# A nanobody against a CdiA tRNase domain

The target was the CdiA C-terminal tRNase domain-containing protein from Variovorax sp. WS11.

Target sequence: MSECYGVRLVRIDSKGDEKSPDFVIAEGPNAGMTVDFMFSVDTAYAGTHMNRNFLRSPGDRLAMFNRLNDHLAKADIVPLNFRNLTLENQEHLMEIINQLPPAVRTQLLIIR

Starting nanobody, numbered sequentially along the chain: QVQLQESGGGLVQAGGSLRLSCAASGRTSSIKSYGWFRQAPGKEREFVAAVSVRSGRTYNADSVKGRFTISRDNAKNTVSLQMNSLKPEDTAVYYCAAGVQRGDNGVYETYWGQGTQVTVSS

In silico complex, binder last:
């Protein structure tokens, strides 16, 4: 069992590359809510690659907007691992987040 | 394959309004979002506004927030940009863009129109 943010998470066993949330909250007042993380990386190289290709060209703004909306549609809670983003990329992402409806913004958890 | 054609550009005085339109054709069912971008001479193409096809959510650059409104007509595969309170610094070629995701783990692609000139005189 995994613990994160003071809650216990249970991995959802999905087959292959299905577009399903990664986890569900196992207990507490939020038990049963689904969770899907954005911007998780395993290595410094993967983090550098992600940041280099992220919001660097005009089209990347549209791609980021698509990714965020896809995750918000997929899961109840979407933690955003800002620790893996450069300050420039964090700022561009916040421009999008600040224009989301308040109810949608409550799905996001910024991890600093 | 997606093709985009802009229309509605022109010359307008400061404080005026214009409405740009963009018609999409081809494999339009693959489009996840539409955007408007602009490019002034000697400058990089900059983001103006985007709209999600599925959710209808919109996002504007800070420089145009409150003045420009992006909207989409689902039935006609068109996206529009209503531009109000125009300023000379809004002078640029405006490009329609369509965001497409290829496959489940594929690369995001952006398709571009040919552009339409907007000139705002003082």
């Amino acid at each position: 069992m995994s613990e994160c943010y003071g809650v216990r998470l249970v991995r959802i066993d999905s087959k292959g590359d299905e577009k399903s949330p990664d986890f569900v909250i196992a207990e507490g007042p939020n038990a049963g809510m689904t969770v899907d993380f954005m911007f998780s990386v395993d290595t410094a190289y993967a983090g550098t690659h992600m940041n280099r290709n992220f919001l660097r060209s005009p089209g990347d703004r549209l791609a980021m907007f698509n990714r965020l909306n896809d995750h918000l549609a997929k899961a109840d809670i979407v933690p955003l691992n800002f620790r893996n983003l450069t300050l420039e990329n964090q700022e561009h992402l916040m421009e999008i987040i600040n224009q989301l409806p308040p109810a949608v913004r409550t799905q996001l958890l910024i991890i600093r | 394959q997606v093709q985009l054609q802009e229309s509605g550009g022109g010359l307008v005085q400061a404080g005026g309004s214009l409405r740009l339109s963009c018609a999409a054709s081809g494999r339009t069912s693959s489009i996840k979002s539409y955007g408007w971008f602009r490019q002034a001479p000697g400058k990089e193409r900059e983001f103006v506004a985007a709209v999600s096809v599925r959710s209808g959510r919109t996002y504007n650059a800070d420089s145009v927030k409150g003045r420009f409104t992006i909207s989409r007509d689902n039935a006609k595969n068109t996206v529009s940009l209503q531009m109000n309170s125009l300023k000379p610094e809004d002078t640029a070629v405006y490009y329609c863009a369509a965001g497409v995701q290829r496959g489940d783990n594929g690369v995001y692609e952006t398709y571009w129109g040919q552009g339409t000139q907007v000139t705002v005189s003082s």

The structures and outcomes that follow all came from a prediction model rather than from measurement, and real binding may differ.

## The binder against the target's helices

The first step changed the binder's Tyr59 to Arg, in CDR2, and the modelled interface deteriorated sharply. The tyrosine had rested against the target's Phe65, Glu95 and Ile96, with hydrogen bonds to Arg61 and Glu95. With arginine, the complex could not be placed reliably. A flexible, charged chain was probably a poor substitute for a flat ring on this partly hydrophobic patch.

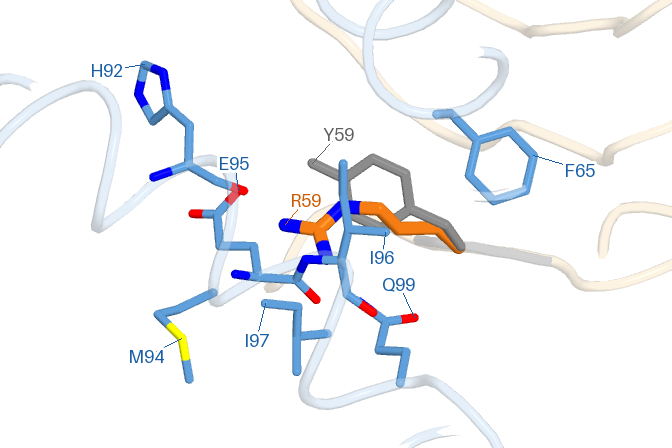
Tyr59 to Arg, overlaid on the earlier pose near the target's Phe65, Glu95 and Ile96, with the old side chain gray, the new one orange and target residues blue. Throughout, dashed lines are the polar contacts of just the one model drawn; the text follows the consensus of the predictions, so the two can differ.

Next came Gly99 to Leu, in CDR3, and the predicted effect was positive. Glycine had only grazed the target's Leu62 and Asn66, whereas leucine settled against both and against Ala63, apparently filling empty space with nonpolar surface. Nearby, the binder's Tyr108 left Ala63 and gained a hydrogen bond to Asn66. This design became the baseline.

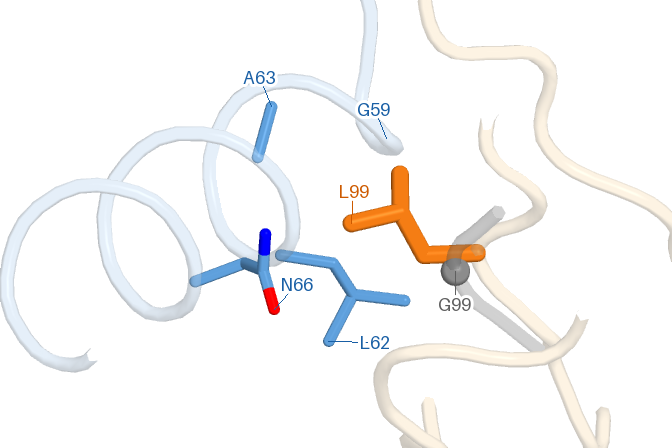
Gly99 to Leu, with the target's Leu62, Ala63 and Asn66.

Gly35 to Ala, in CDR1, scored far below that baseline. This glycine also lay at the edge of contact with the target's Leu62, but one added methyl group left the model without a dependable pose. There may have been no room for a side chain, or the nanobody's fold may have needed glycine's flexibility.

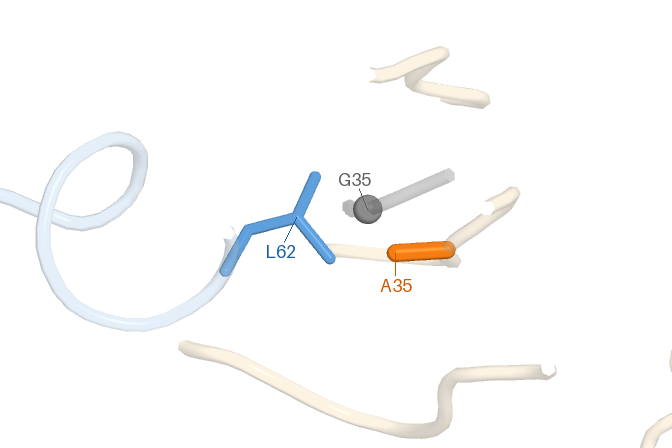
Gly35 to Ala, beside the target's Leu62.

With Tyr59 to Trp, the design ranked lower. The baseline's tyrosine had hydrogen-bonded to the target's Arg61 and lain against Phe65, Glu95, Ile96 and Gln99. Tryptophan kept only Phe65, and the binder's framework residues Phe47 and Asp62 lost their contacts with Arg61 and Glu95, respectively. The larger ring seemed to fit this site less well.

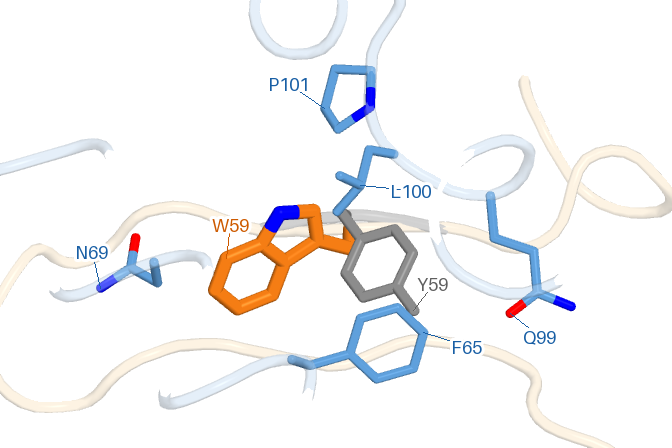
Tyr59 to Trp, with the old binder overlaid on the new pose near the target's Phe65, Gln99 and Leu100.

## The CDR loops along the helical face

The following step paired Ser33 to Ala, in CDR1, with Tyr108 to Asp, in CDR3, and the score was essentially level. Alanine leaned on the target's Leu62, which serine had only brushed. Aspartate gave up the tyrosine's hydrogen bond to Asn66 and its packing against Asn66 and Arg67. Either a gain offset a loss or neither mattered much, and the baseline stayed as it was.

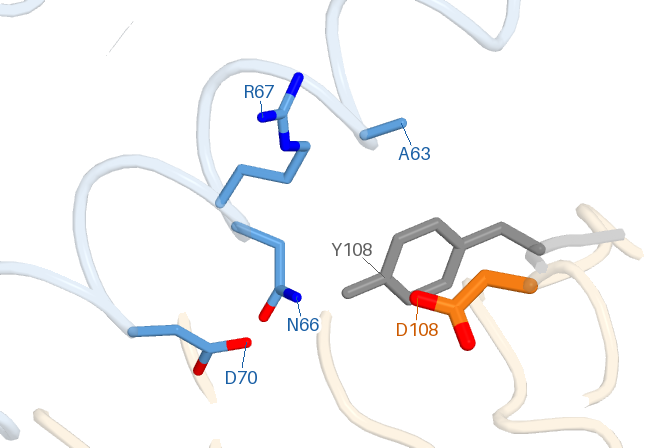
Tyr108 to Asp, with the target's Asn66, Arg67 and Asp70.

Gly35 to Leu together with Thr110 to His had a strongly negative predicted effect. Gly35 had sat close to the target's Leu62, and Thr110, in CDR3, against the target's Gly59. The variant had no trustworthy pose. Since even alanine had been disruptive at position 35, leucine was a likely cause, though histidine could have contributed.

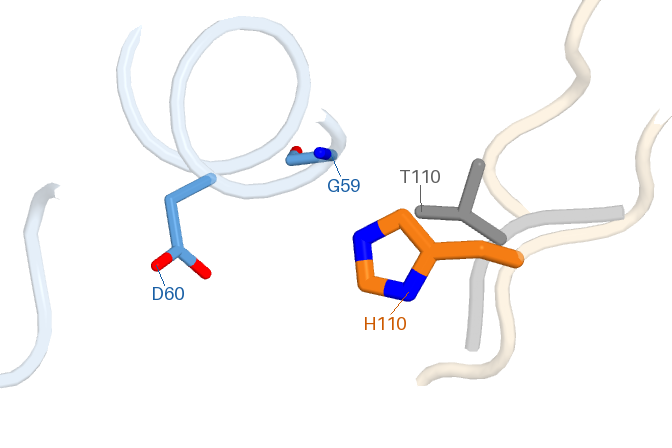
Thr110 to His, overlaid on the earlier pose beside the target's Gly59 and Asp60.

Ser33 to Ala then returned alongside Arg57 to Asn, in CDR2, and the modelled interface improved. Asparagine kept the arginine's hydrogen bond to the target's Asn69, while its packing moved from Val104 to the loop residues Leu100 and Pro101. Ala33 held no lasting contact. A short, neutral amide may have suited the space beside that loop, but neither edit was tested alone. Both entered the baseline.

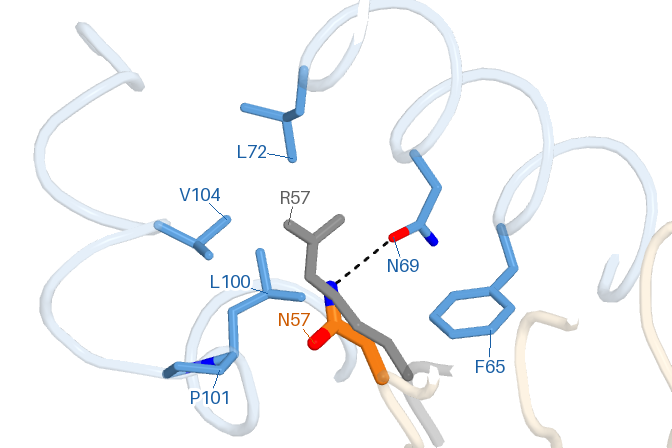
Arg57 to Asn, with the target's Asn69, Leu100, Pro101 and Val104.

Tyr59 to Val was inferior by the score. Valine still touched the target's Phe65 and Gln99 and picked up Leu100, but it lost Glu95 and Ile96, and the binder's Asn57 came away from Leu100. After arginine, tryptophan and valine, the simplest reading was that tyrosine's size and shape best bridged the helical surfaces here.

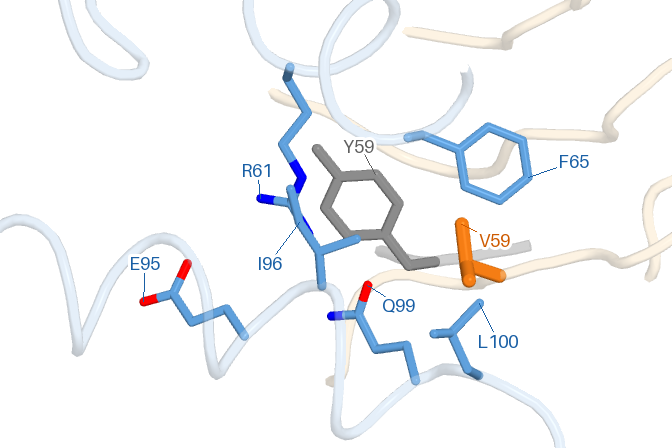
Tyr59 to Val, among the target's Phe65, Glu95, Ile96, Gln99 and Leu100.

Combining Gly103 to Arg with Tyr108 to Asp, both in CDR3, left the ranking about unchanged. Position 103 had no stable contact before or after, and aspartate again lost the hydrogen bond to the target's Asn66. The binder's Lys32 gained a salt bridge to Asp70, while its Phe37 and Thr110 lost contact with the target's Leu62 and Gly59, respectively. These shifts may have cancelled out, and neither edit was kept.

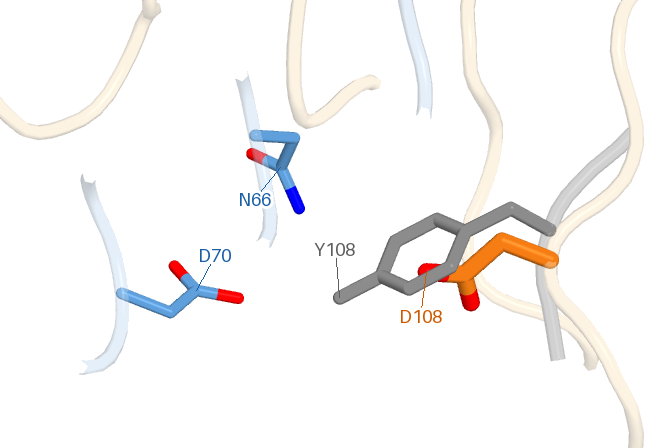
Tyr108 to Asp, near the target's Asn66 and Asp70.

## Around the target's Pro58 and Gly59

Thr110 to Ala scored below the baseline. Threonine had covered the target's Gly59, and alanine made no consistent contact. A glycine leaves the surface of a helix open to close approach, and the shorter side chain presumably could not reach it.

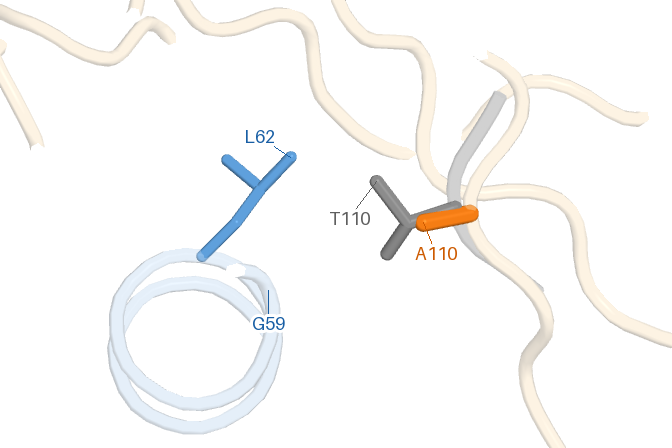
Thr110 to Ala, with the target's Gly59 and Leu62.

The modelled interface also deteriorated with Thr58 to Leu, in CDR2, plus Ala97 to Ile, at the base of CDR3. Position 58 stayed marginal to the target's Phe65 and Gln99. Isoleucine added packing against Pro58 and Leu62, but the binder's Phe37 lost Leu62 and its Asp62 lost Glu95. The extra bulk may have displaced existing contacts, although the cost could not be assigned to either edit.

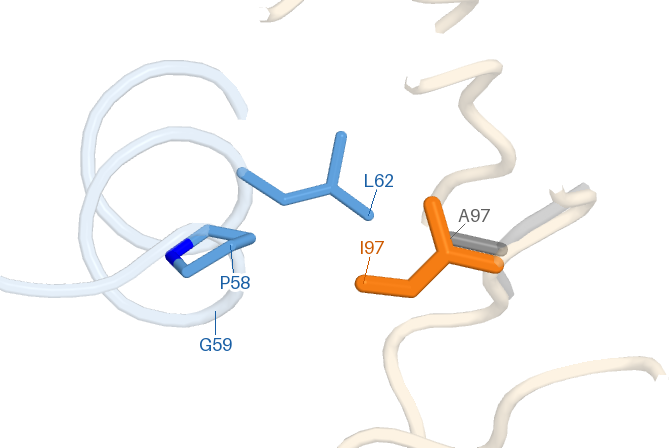
Ala97 to Ile, with the target's Pro58, Gly59 and Leu62.

## CDR2 and its neighbours near Phe65, Asn66 and Asn69

Ser52 to Asn and Arg54 to Ser came together in CDR2, and the design ranked higher. Asn52 preserved the serine's packing on the target's Phe65 and Asn69 and added a hydrogen bond to Asn66. Ser54 made no regular contact, giving up the arginine's salt bridge to Asp70 and its packing on Ala73. An exposed salt bridge can be worth little, and the new hydrogen bond may have outweighed it. The pair was carried into the baseline.

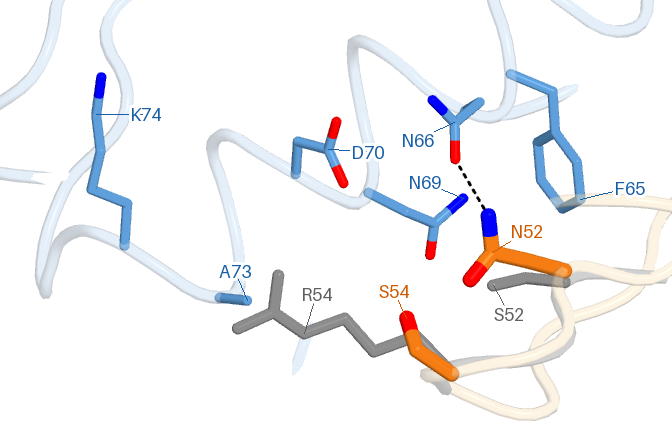
Ser52 to Asn and Arg54 to Ser, with the target's Phe65, Asn66, Asn69, Asp70 and Ala73.

Asn52 to Ser with Asn57 to Arg restored two starting residues, and the predicted effect was negative. Ser52 touched only the target's Phe65, losing Asn69 and the hydrogen bond to Asn66. Arg57 still bonded to Asn69 but traded Leu100 for Val104. This supported the two asparagines as a pair, without showing which mattered more.

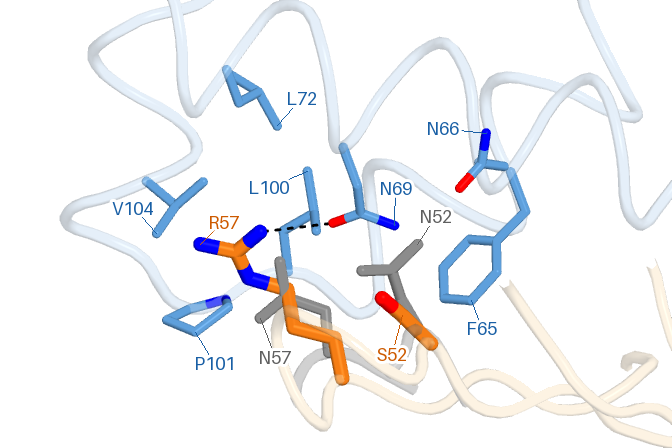
Asn52 to Ser and Asn57 to Arg, with the target's Phe65, Asn66, Asn69, Leu100 and Val104.

Leu99 to Trp, in CDR3, was greatly inferior by the score. Leucine had nestled against the target's Leu62, Ala63 and Asn66, and with tryptophan no convincing pose emerged. The space that glycine had left empty was probably too small for a double ring.

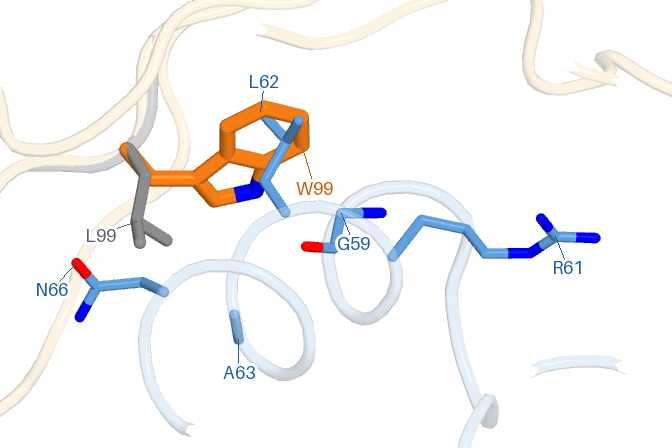
Leu99 to Trp, overlaid on the earlier pose by the target's Leu62, Ala63 and Asn66.

Ala33 to Trp with Ala50 to Ser ranked far lower. Ala33 had been out of steady contact, and Ala50, in CDR2, had rested on the target's Phe65. The nanobody now adopted another pose, with Trp33 against Ile12 and Val24, and Ser50 skimming Val10. Added bulk at position 33, added polarity beside Phe65, or both may have disfavored the original site.

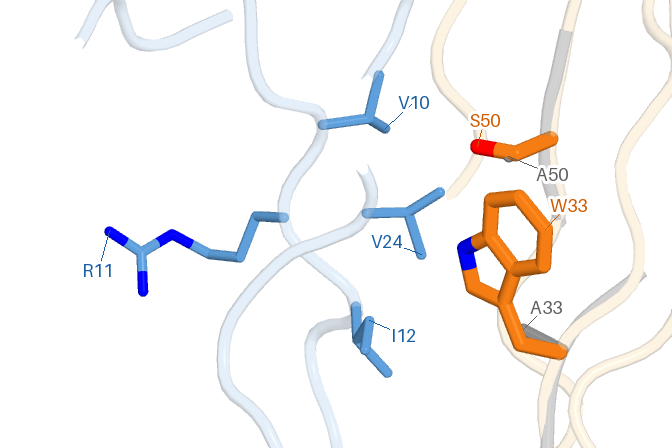
Ala33 to Trp and Ala50 to Ser, with the old binder overlaid on the new pose near the target's Val10, Ile12 and Val24.

For Asn52 to Phe combined with Leu99 to Ile, the modelled interface deteriorated severely. Both original residues had met the target's Asn66, and the variant could not be positioned with confidence. Phenylalanine was bulkier and could not make asparagine's hydrogen bond, while isoleucine branched closer to the backbone than leucine. Either change could have spoiled the fit.

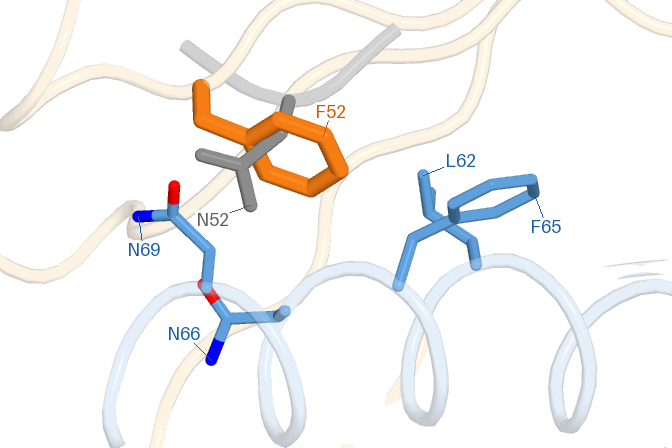
Asn52 to Phe, with the target's Leu62, Phe65, Asn66 and Asn69.

Ser55 to Glu, in CDR2, scored below the baseline. Serine had hydrogen-bonded to the target's Asn69, whereas glutamate lay against Ala73. Losing that bond was a plausible cause, perhaps compounded by bringing a negative charge toward the target's Asp70.

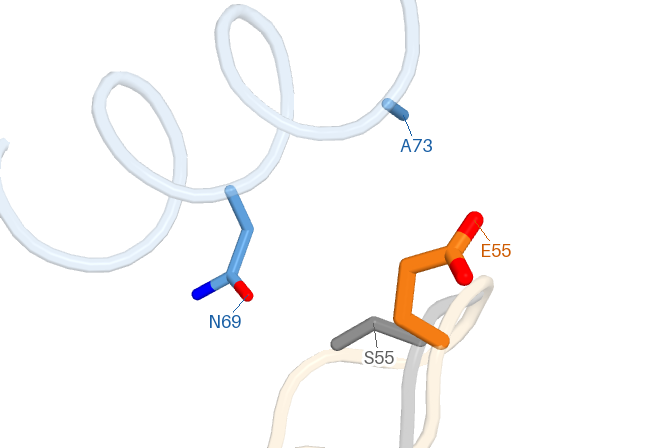
Ser55 to Glu, with the target's Asn69 and Ala73.

## What this target wants from a binder

The best design overall carried Ser33 to Ala, Ser52 to Asn, Arg54 to Ser, Arg57 to Asn and Gly99 to Leu. It ranked far higher than the start, and its interface was predicted with confidence.

Final sequence: QVQLQESGGGLVQAGGSLRLSCAASGRTSSIKAYGWFRQAPGKEREFVAAVNVSSGNTYNADSVKGRFTISRDNAKNTVSLQMNSLKPEDTAVYYCAALVQRGDNGVYETYWGQGTQVTVSS

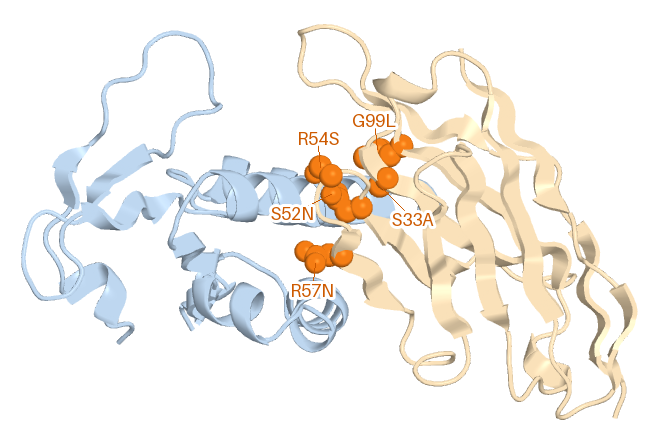
The whole final complex, with the target pale blue, the binder pale orange and the side chains that differ from the start as orange spheres.

The predictions favored close, mostly nonpolar cover for the target's helical face from Pro58 to Phe65. On the binder, that meant a medium-sized leucine at 99 against Leu62 and Ala63, a threonine at 110 to reach Gly59, and tyrosine at 59 to span Phe65, Glu95, Ile96 and Gln99. The binder's Ala50 also met Phe65, and its framework aromatics Phe37, Phe47 and Trp112 together covered Pro58, Arg61 and Leu62.

Toward the target's Asn66 and Asn69, the predictions favored short, neutral hydrogen-bonding side chains in CDR2, namely Asn52, Ser55 and Asn57. The binder's Tyr108 and the salt bridge from position 54 appeared dispensable, though each was removed only alongside another edit.

The model disfavored adding even a methyl group at binder position 35, tryptophan at 99, glutamate at 55, alanine at 110 and every replacement tried for Tyr59. Bulky residues at 33, 52 and 97 were also suspect, on the weaker evidence of paired edits. Overall, the predictions favored side chains sized to the space available, with small polar groups facing the target's asparagines.